Recognition of a DUF2845 domain by a nanobody

A surface that sets exposed hydrophobic side chains beside charged ones poses a double problem: a binder must cover the former while leaving the latter with water or a polar partner. The target here, a DUF2845 domain-containing protein from Betaproteobacteria, presents such a surface, with a helix that carries both kinds of residue beside a short strand and polar loops. All structures and outcomes below are computed rather than measured, with binding predicted from how a model scores the interface.

The target sequence is: MKTLCLIALFCSSTMAFADSMRCEQSLVSTGDPLFMAQEKCGPPSDKREYSVPATYTNRHGKTVVDPNKRAAEHQVWTYNFGPNRLMVRINAINNKIEQIETLGYGK

The starting nanobody is: QVQLQESGGGLVQAGGSLRLSCAASGSTDGIRYMGWYRQAPGKQREFVAISGTTFTEVAGSVKGRFTISRDNAKNTVYLQMNSLEPEDTAVYYCNVFRRRRDYWGQGTQVTVSA

Numbering is sequential along each chain and follows no antibody scheme. The target's helix carries F35, M36, E39 and K40, its strand Q25, S26 and L27, and its loops E24, D32 and P33. The nanobody meets these with its three CDR loops and with framework residues, including Y37 against target D32 and F47 against target P33. Every substitution is in the nanobody, and each mutant is made from and compared with the running best, initially the starting design.

F55Y, in CDR2, ranks about level with the starting design and is not kept. The phenylalanine lies against target F35 and E39, whereas tyrosine keeps the F35 contact and hydrogen bonds to E39. Losses elsewhere, including a bond from nanobody Q44 to target D19, may offset the new bond.

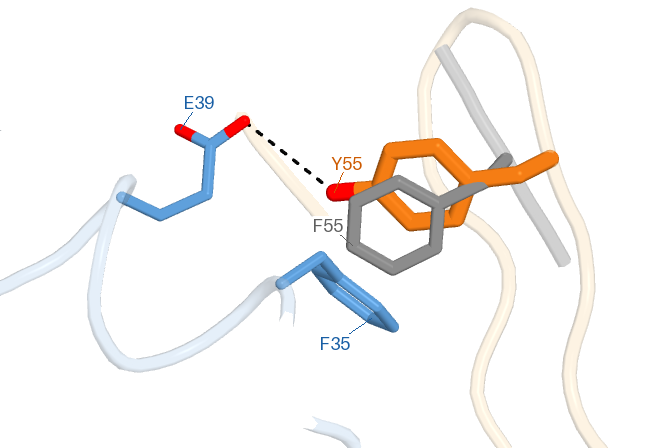
F55Y beside target F35 and E39, with the old side chain gray, the new one orange and target residues blue. Each close-up shows one of several predicted models, with close polar atoms joined by dashes; the text counts only contacts that most of the models share.

G52H, also in CDR2, ranks better and becomes the running best. Glycine makes no lasting contact, but histidine rests on target F35 and hydrogen bonds to E39, while nanobody Y33 also reaches F35. A ring with polar nitrogens plausibly suits this boundary between an aromatic and an acidic residue.

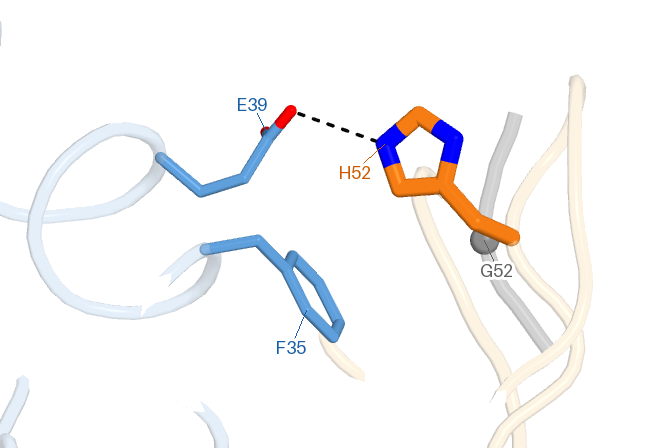
G52H with target F35 and E39.

R32K, in CDR1, leaves predicted affinity essentially unchanged, so arginine stays. Lysine preserves the salt bridge to target E39 and adds some packing against it, suggesting that either cation serves.

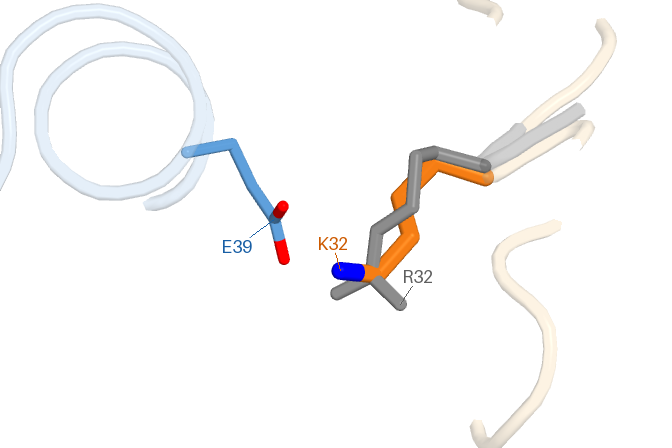
R32K with target E39.

H52L brings a predicted loss. Leucine still touches target F35 but cannot hydrogen bond to E39, and nanobody Y33 slips off F35. Hydrophobic bulk alone seems an incomplete replacement for histidine.

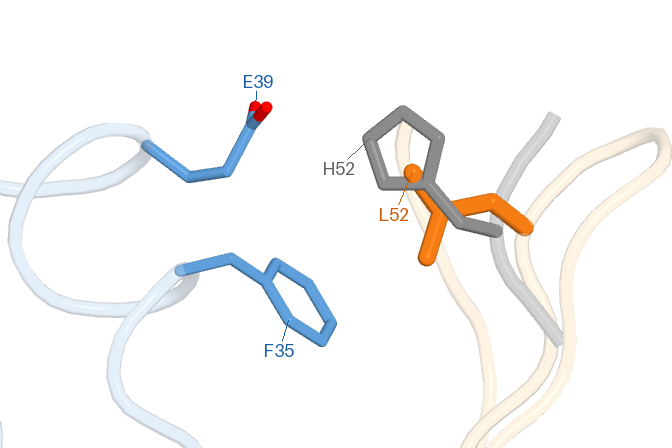
H52L with target F35 and E39.

Y33G, in CDR1, is inferior by the score. Tyrosine covers target F35 and M36 and hydrogen bonds to K40, and glycine does none of this. Other nanobody residues pick up contacts, but apparently too little to make up for the vacated space over the helix.

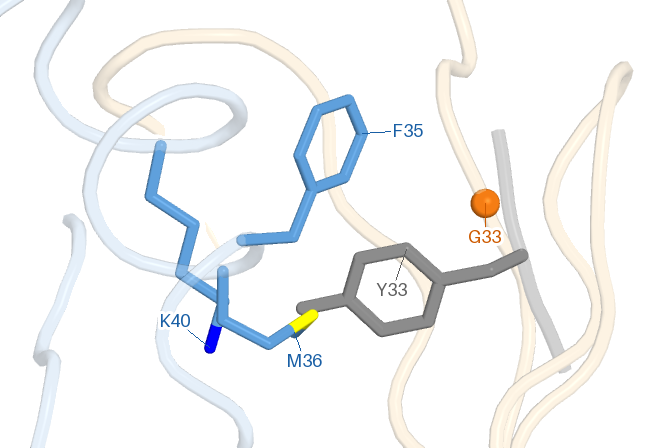
Y33G with target F35, M36 and K40.

Y33S together with R100Y, in CDR3, ranks far worse. The pair removes the ring over the helix along with an arginine that forms a salt bridge to target E24 and bonds to the backbone of K40. The model cannot place this mutant reliably, so its contacts are unknown, and neither substitution can be blamed alone.

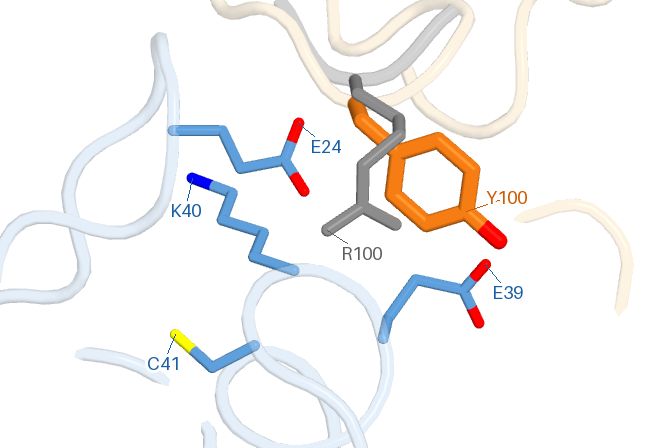
R100Y with target E24, E39, K40 and C41.

Combining F55R with R100Y is expected to reduce affinity. Arginine at 55 still lies on target F35. Tyrosine at 100 rests on target E24 and makes a main-chain hydrogen bond with Q25, but gives up the salt bridge and the bond to K40. Lost charge pairing is a possible cause, though the two effects are not separated.

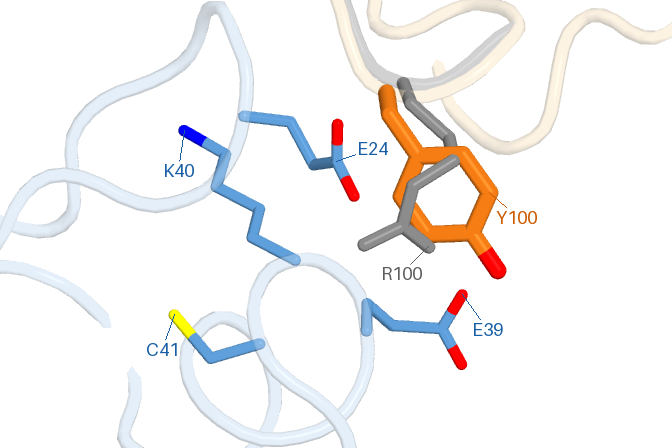
R100Y with target E24, E39, K40 and C41.

E57V with F97Y gives a predicted gain, and both pass into the running best. In CDR2, glutamate touches only target P33, while valine reaches both P33 and F35, putting a nonpolar group on a nonpolar patch. In CDR3, tyrosine lies on target E39 and K40 just as phenylalanine does. The contacts hint at valine as the source of the gain, but neither change is tested alone.

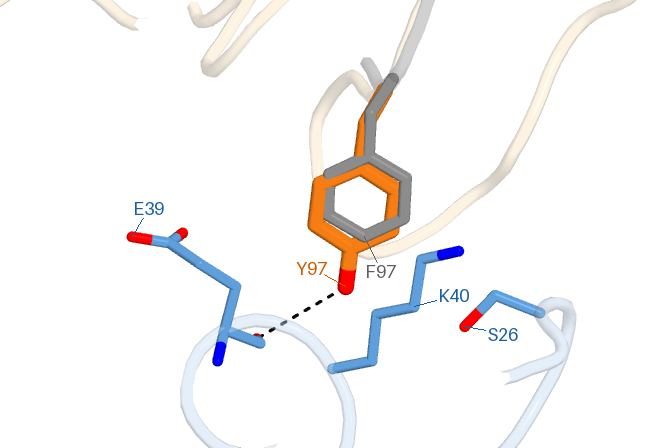
F97Y with target S26, E39 and K40.

Y97T is expected to reduce affinity sharply. The ring spans target E39 and K40, whereas threonine reaches only K40, and nanobody Y33 loses its bond to that lysine. New bonds from nanobody D102 to the target strand do not compensate, which suggests that broad coverage of these long side chains matters.

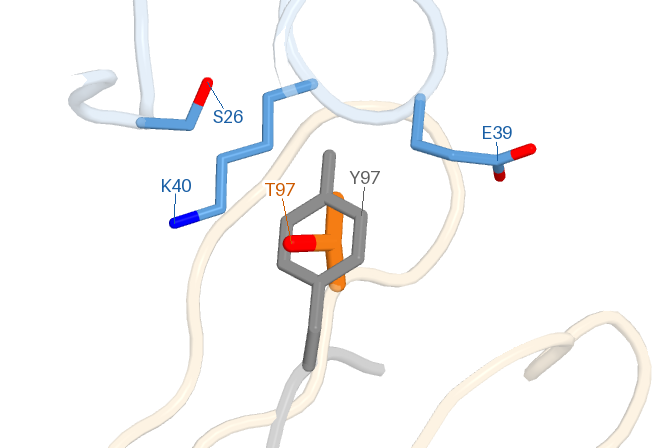
Y97T with target S26, E39 and K40.

D102E, in CDR3, makes no appreciable difference to the ranking and is not adopted. The longer acid retains the salt bridge to target K40 and adds packing on S26 and K40. Either length evidently delivers the charge.

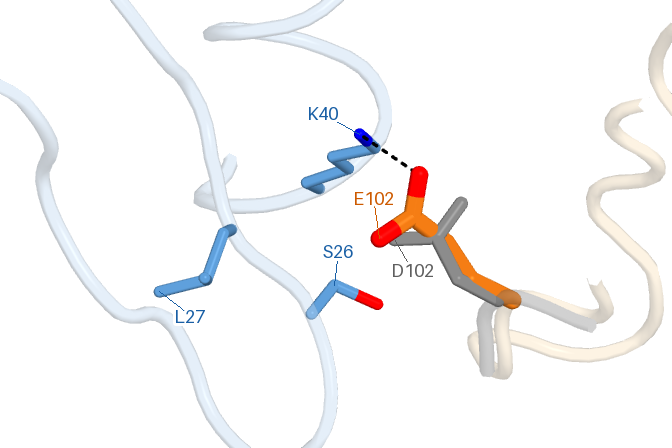
D102E with target S26, L27 and K40.

A large predicted loss follows from F55Y with Y97D, and no dependable binding geometry emerges. Since F55Y was neutral in an earlier background, suspicion falls on the aspartate, which replaces the ring with a negative charge near target E39. That remains an inference from a double mutant.

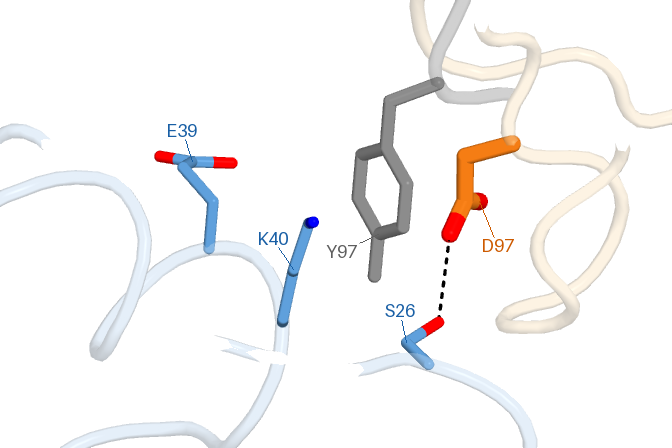
Y97D with target S26, E39 and K40.

Y33K ranks far worse. Lysine keeps the contact with target M36 but loses F35 and the bond to K40, and nanobody F47 and I50 come away from M36. A cation is probably ill suited to a hydrophobic spot next to the target's own lysine.

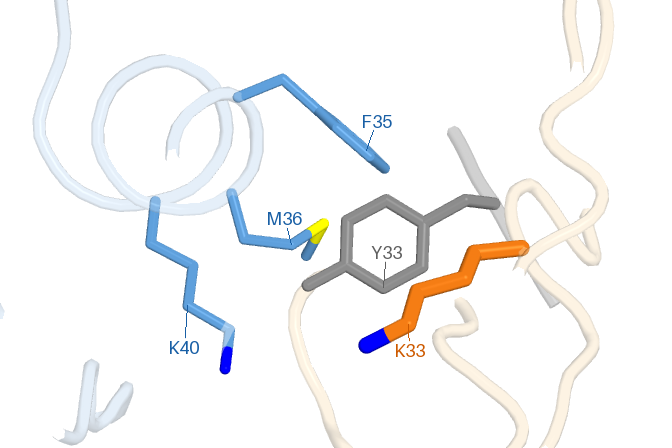
Y33K with target F35, M36 and K40.

The mutant carrying Y33Q and F55L is inferior by the score. Leucine maintains the contact of position 55 with target F35, but glutamine only grazes the helix that tyrosine covered. Poor coverage at 33 is a likely explanation, although the leucine may contribute.

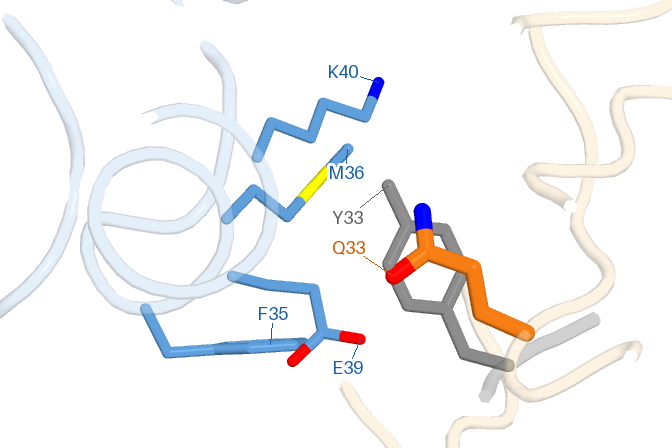
Y33Q with target F35, M36, E39 and K40.

Y97L ranks worse. Leucine touches target E39 and K40 as tyrosine does, so the direct contacts do not explain the result. Nearby, nanobody Y33 loses its bond to K40 and I50 leaves target F35, so a flat ring may help to seat its neighbors.

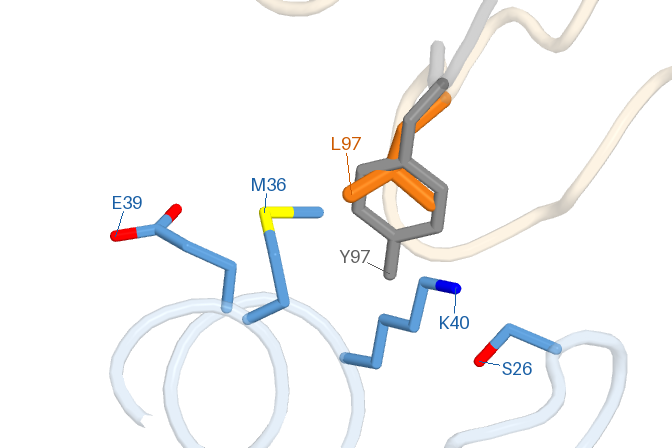
Y97L with target S26, M36, E39 and K40.

With D102T comes a predicted loss. Threonine cannot form the salt bridge to target K40 and merely brushes that residue and S26. Set beside the tolerated glutamate, this points to charge as the useful property.

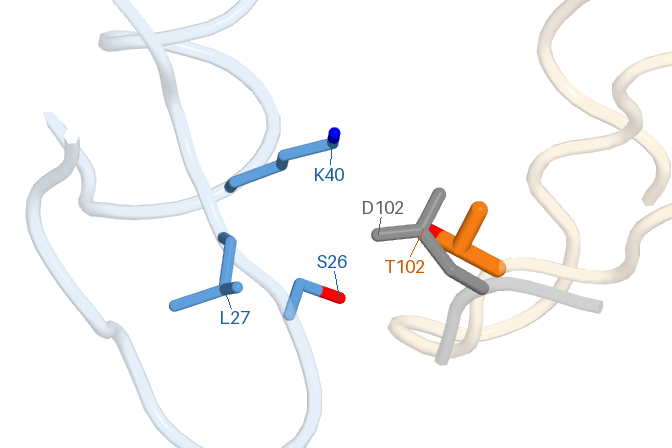
D102T with target S26, L27 and K40.

Y33L is expected to enhance affinity and joins the running best. Leucine gives up the hydrogen bond to target K40 but covers F35, M36 and E39. Nanobody H52 comes off F35, and F47 and I50 off M36, while R100 and D102 form main-chain hydrogen bonds with target Q25. Those bonds also appear in the lower-ranked Y33Q and F55L mutant, so they are unlikely to be the whole explanation. Position 33 seems to need a well-fitted nonpolar side chain more than a hydroxyl.

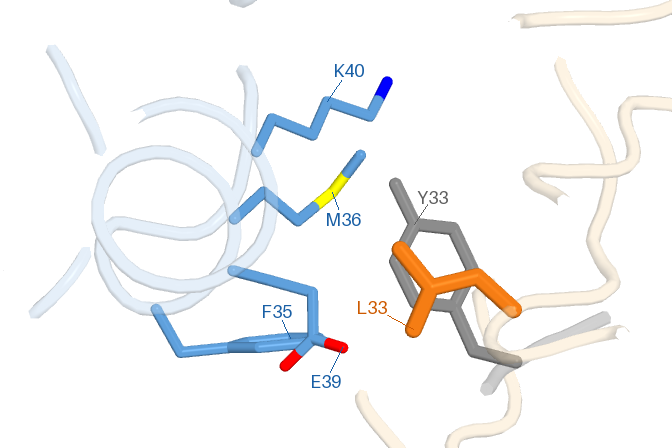
Y33L with target F35, M36, E39 and K40.

R101N with D102T is far inferior by the score. Asparagine at 101 still lies against target Q25. Threonine bonds to target S26 but forfeits the aspartate's salt bridge to K40 and its bonds to the backbone of Q25 and L27. The loss agrees in direction with D102T alone, though the share due to R101N is unknown.

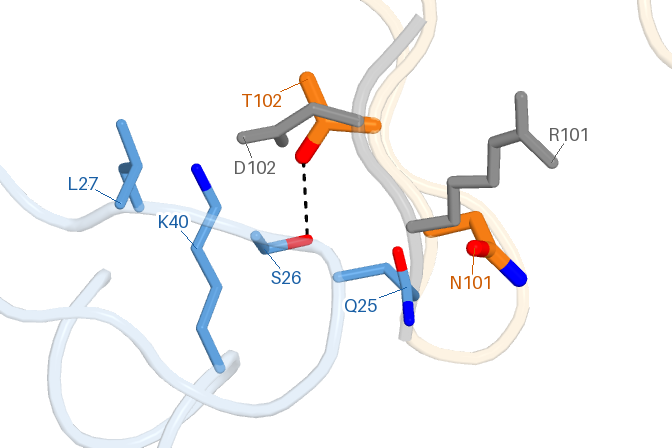
D102T and R101N with target Q25, S26, L27 and K40.

D102Y ranks far worse, and the model finds no convincing way to seat it. Tyrosine removes the counter-charge to target K40 and may be too bulky for the place where aspartate meets the strand.

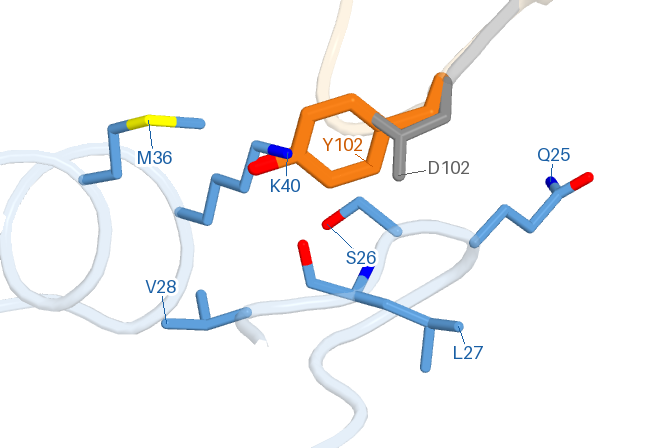
D102Y laid onto the earlier design's pose, with target Q25, S26, L27, V28, M36 and K40.

F55V with R101G produces a large predicted loss. Valine no longer holds contact with target F35, and glycine scarcely reaches Q25, where arginine lay. Both sites lose coverage, and glycine may also loosen CDR3, but the contributions cannot be told apart.

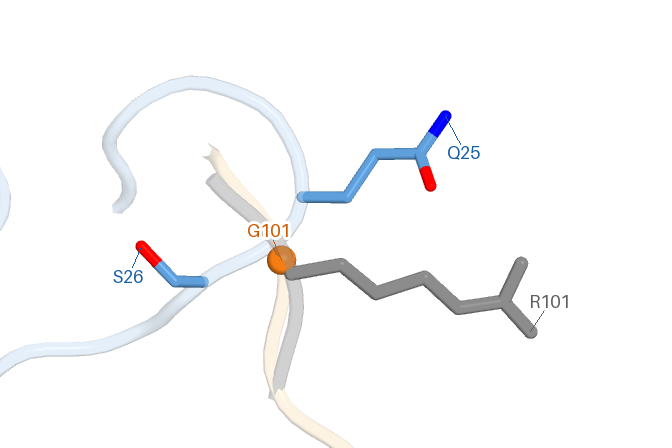
R101G with target Q25 and S26.

The best design overall carries Y33L, G52H, E57V and F97Y. It ranks far better than the starting design, and its interface is predicted with confidence.

Its sequence is: QVQLQESGGGLVQAGGSLRLSCAASGSTDGIRLMGWYRQAPGKQREFVAISHTTFTVVAGSVKGRFTISRDNAKNTVYLQMNSLEPEDTAVYYCNVYRRRRDYWGQGTQVTVSA

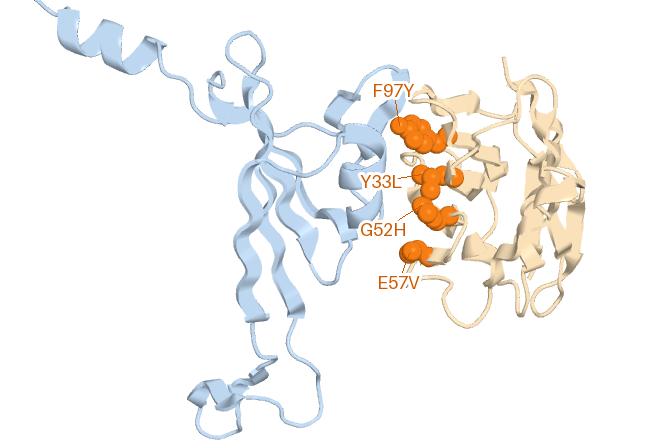
The final complex, with the target pale blue, the nanobody pale orange and the side chains that differ from the start as orange spheres.

The predictions favor a binder that covers the target's P33, F35 and M36 with nonpolar side chains: leucine at 33, supported by F47, I50, F55 and V57. They favor an aromatic ring at 97 across target E39 and K40, and histidine over glycine or leucine at 52, although that histidine makes no steady contact in the final model. Around this core, the favored design pairs a cation at 32 with target E39, an acid at 102 with K40, and Y37 with D32. Its R100, R101 and D102 run along the target strand, though the two arginines are replaced only in double mutants. The predictions disfavor glycine, lysine and probably small polar or amide residues at 33, nonaromatic residues at 97, and loss of the negative charge at 102.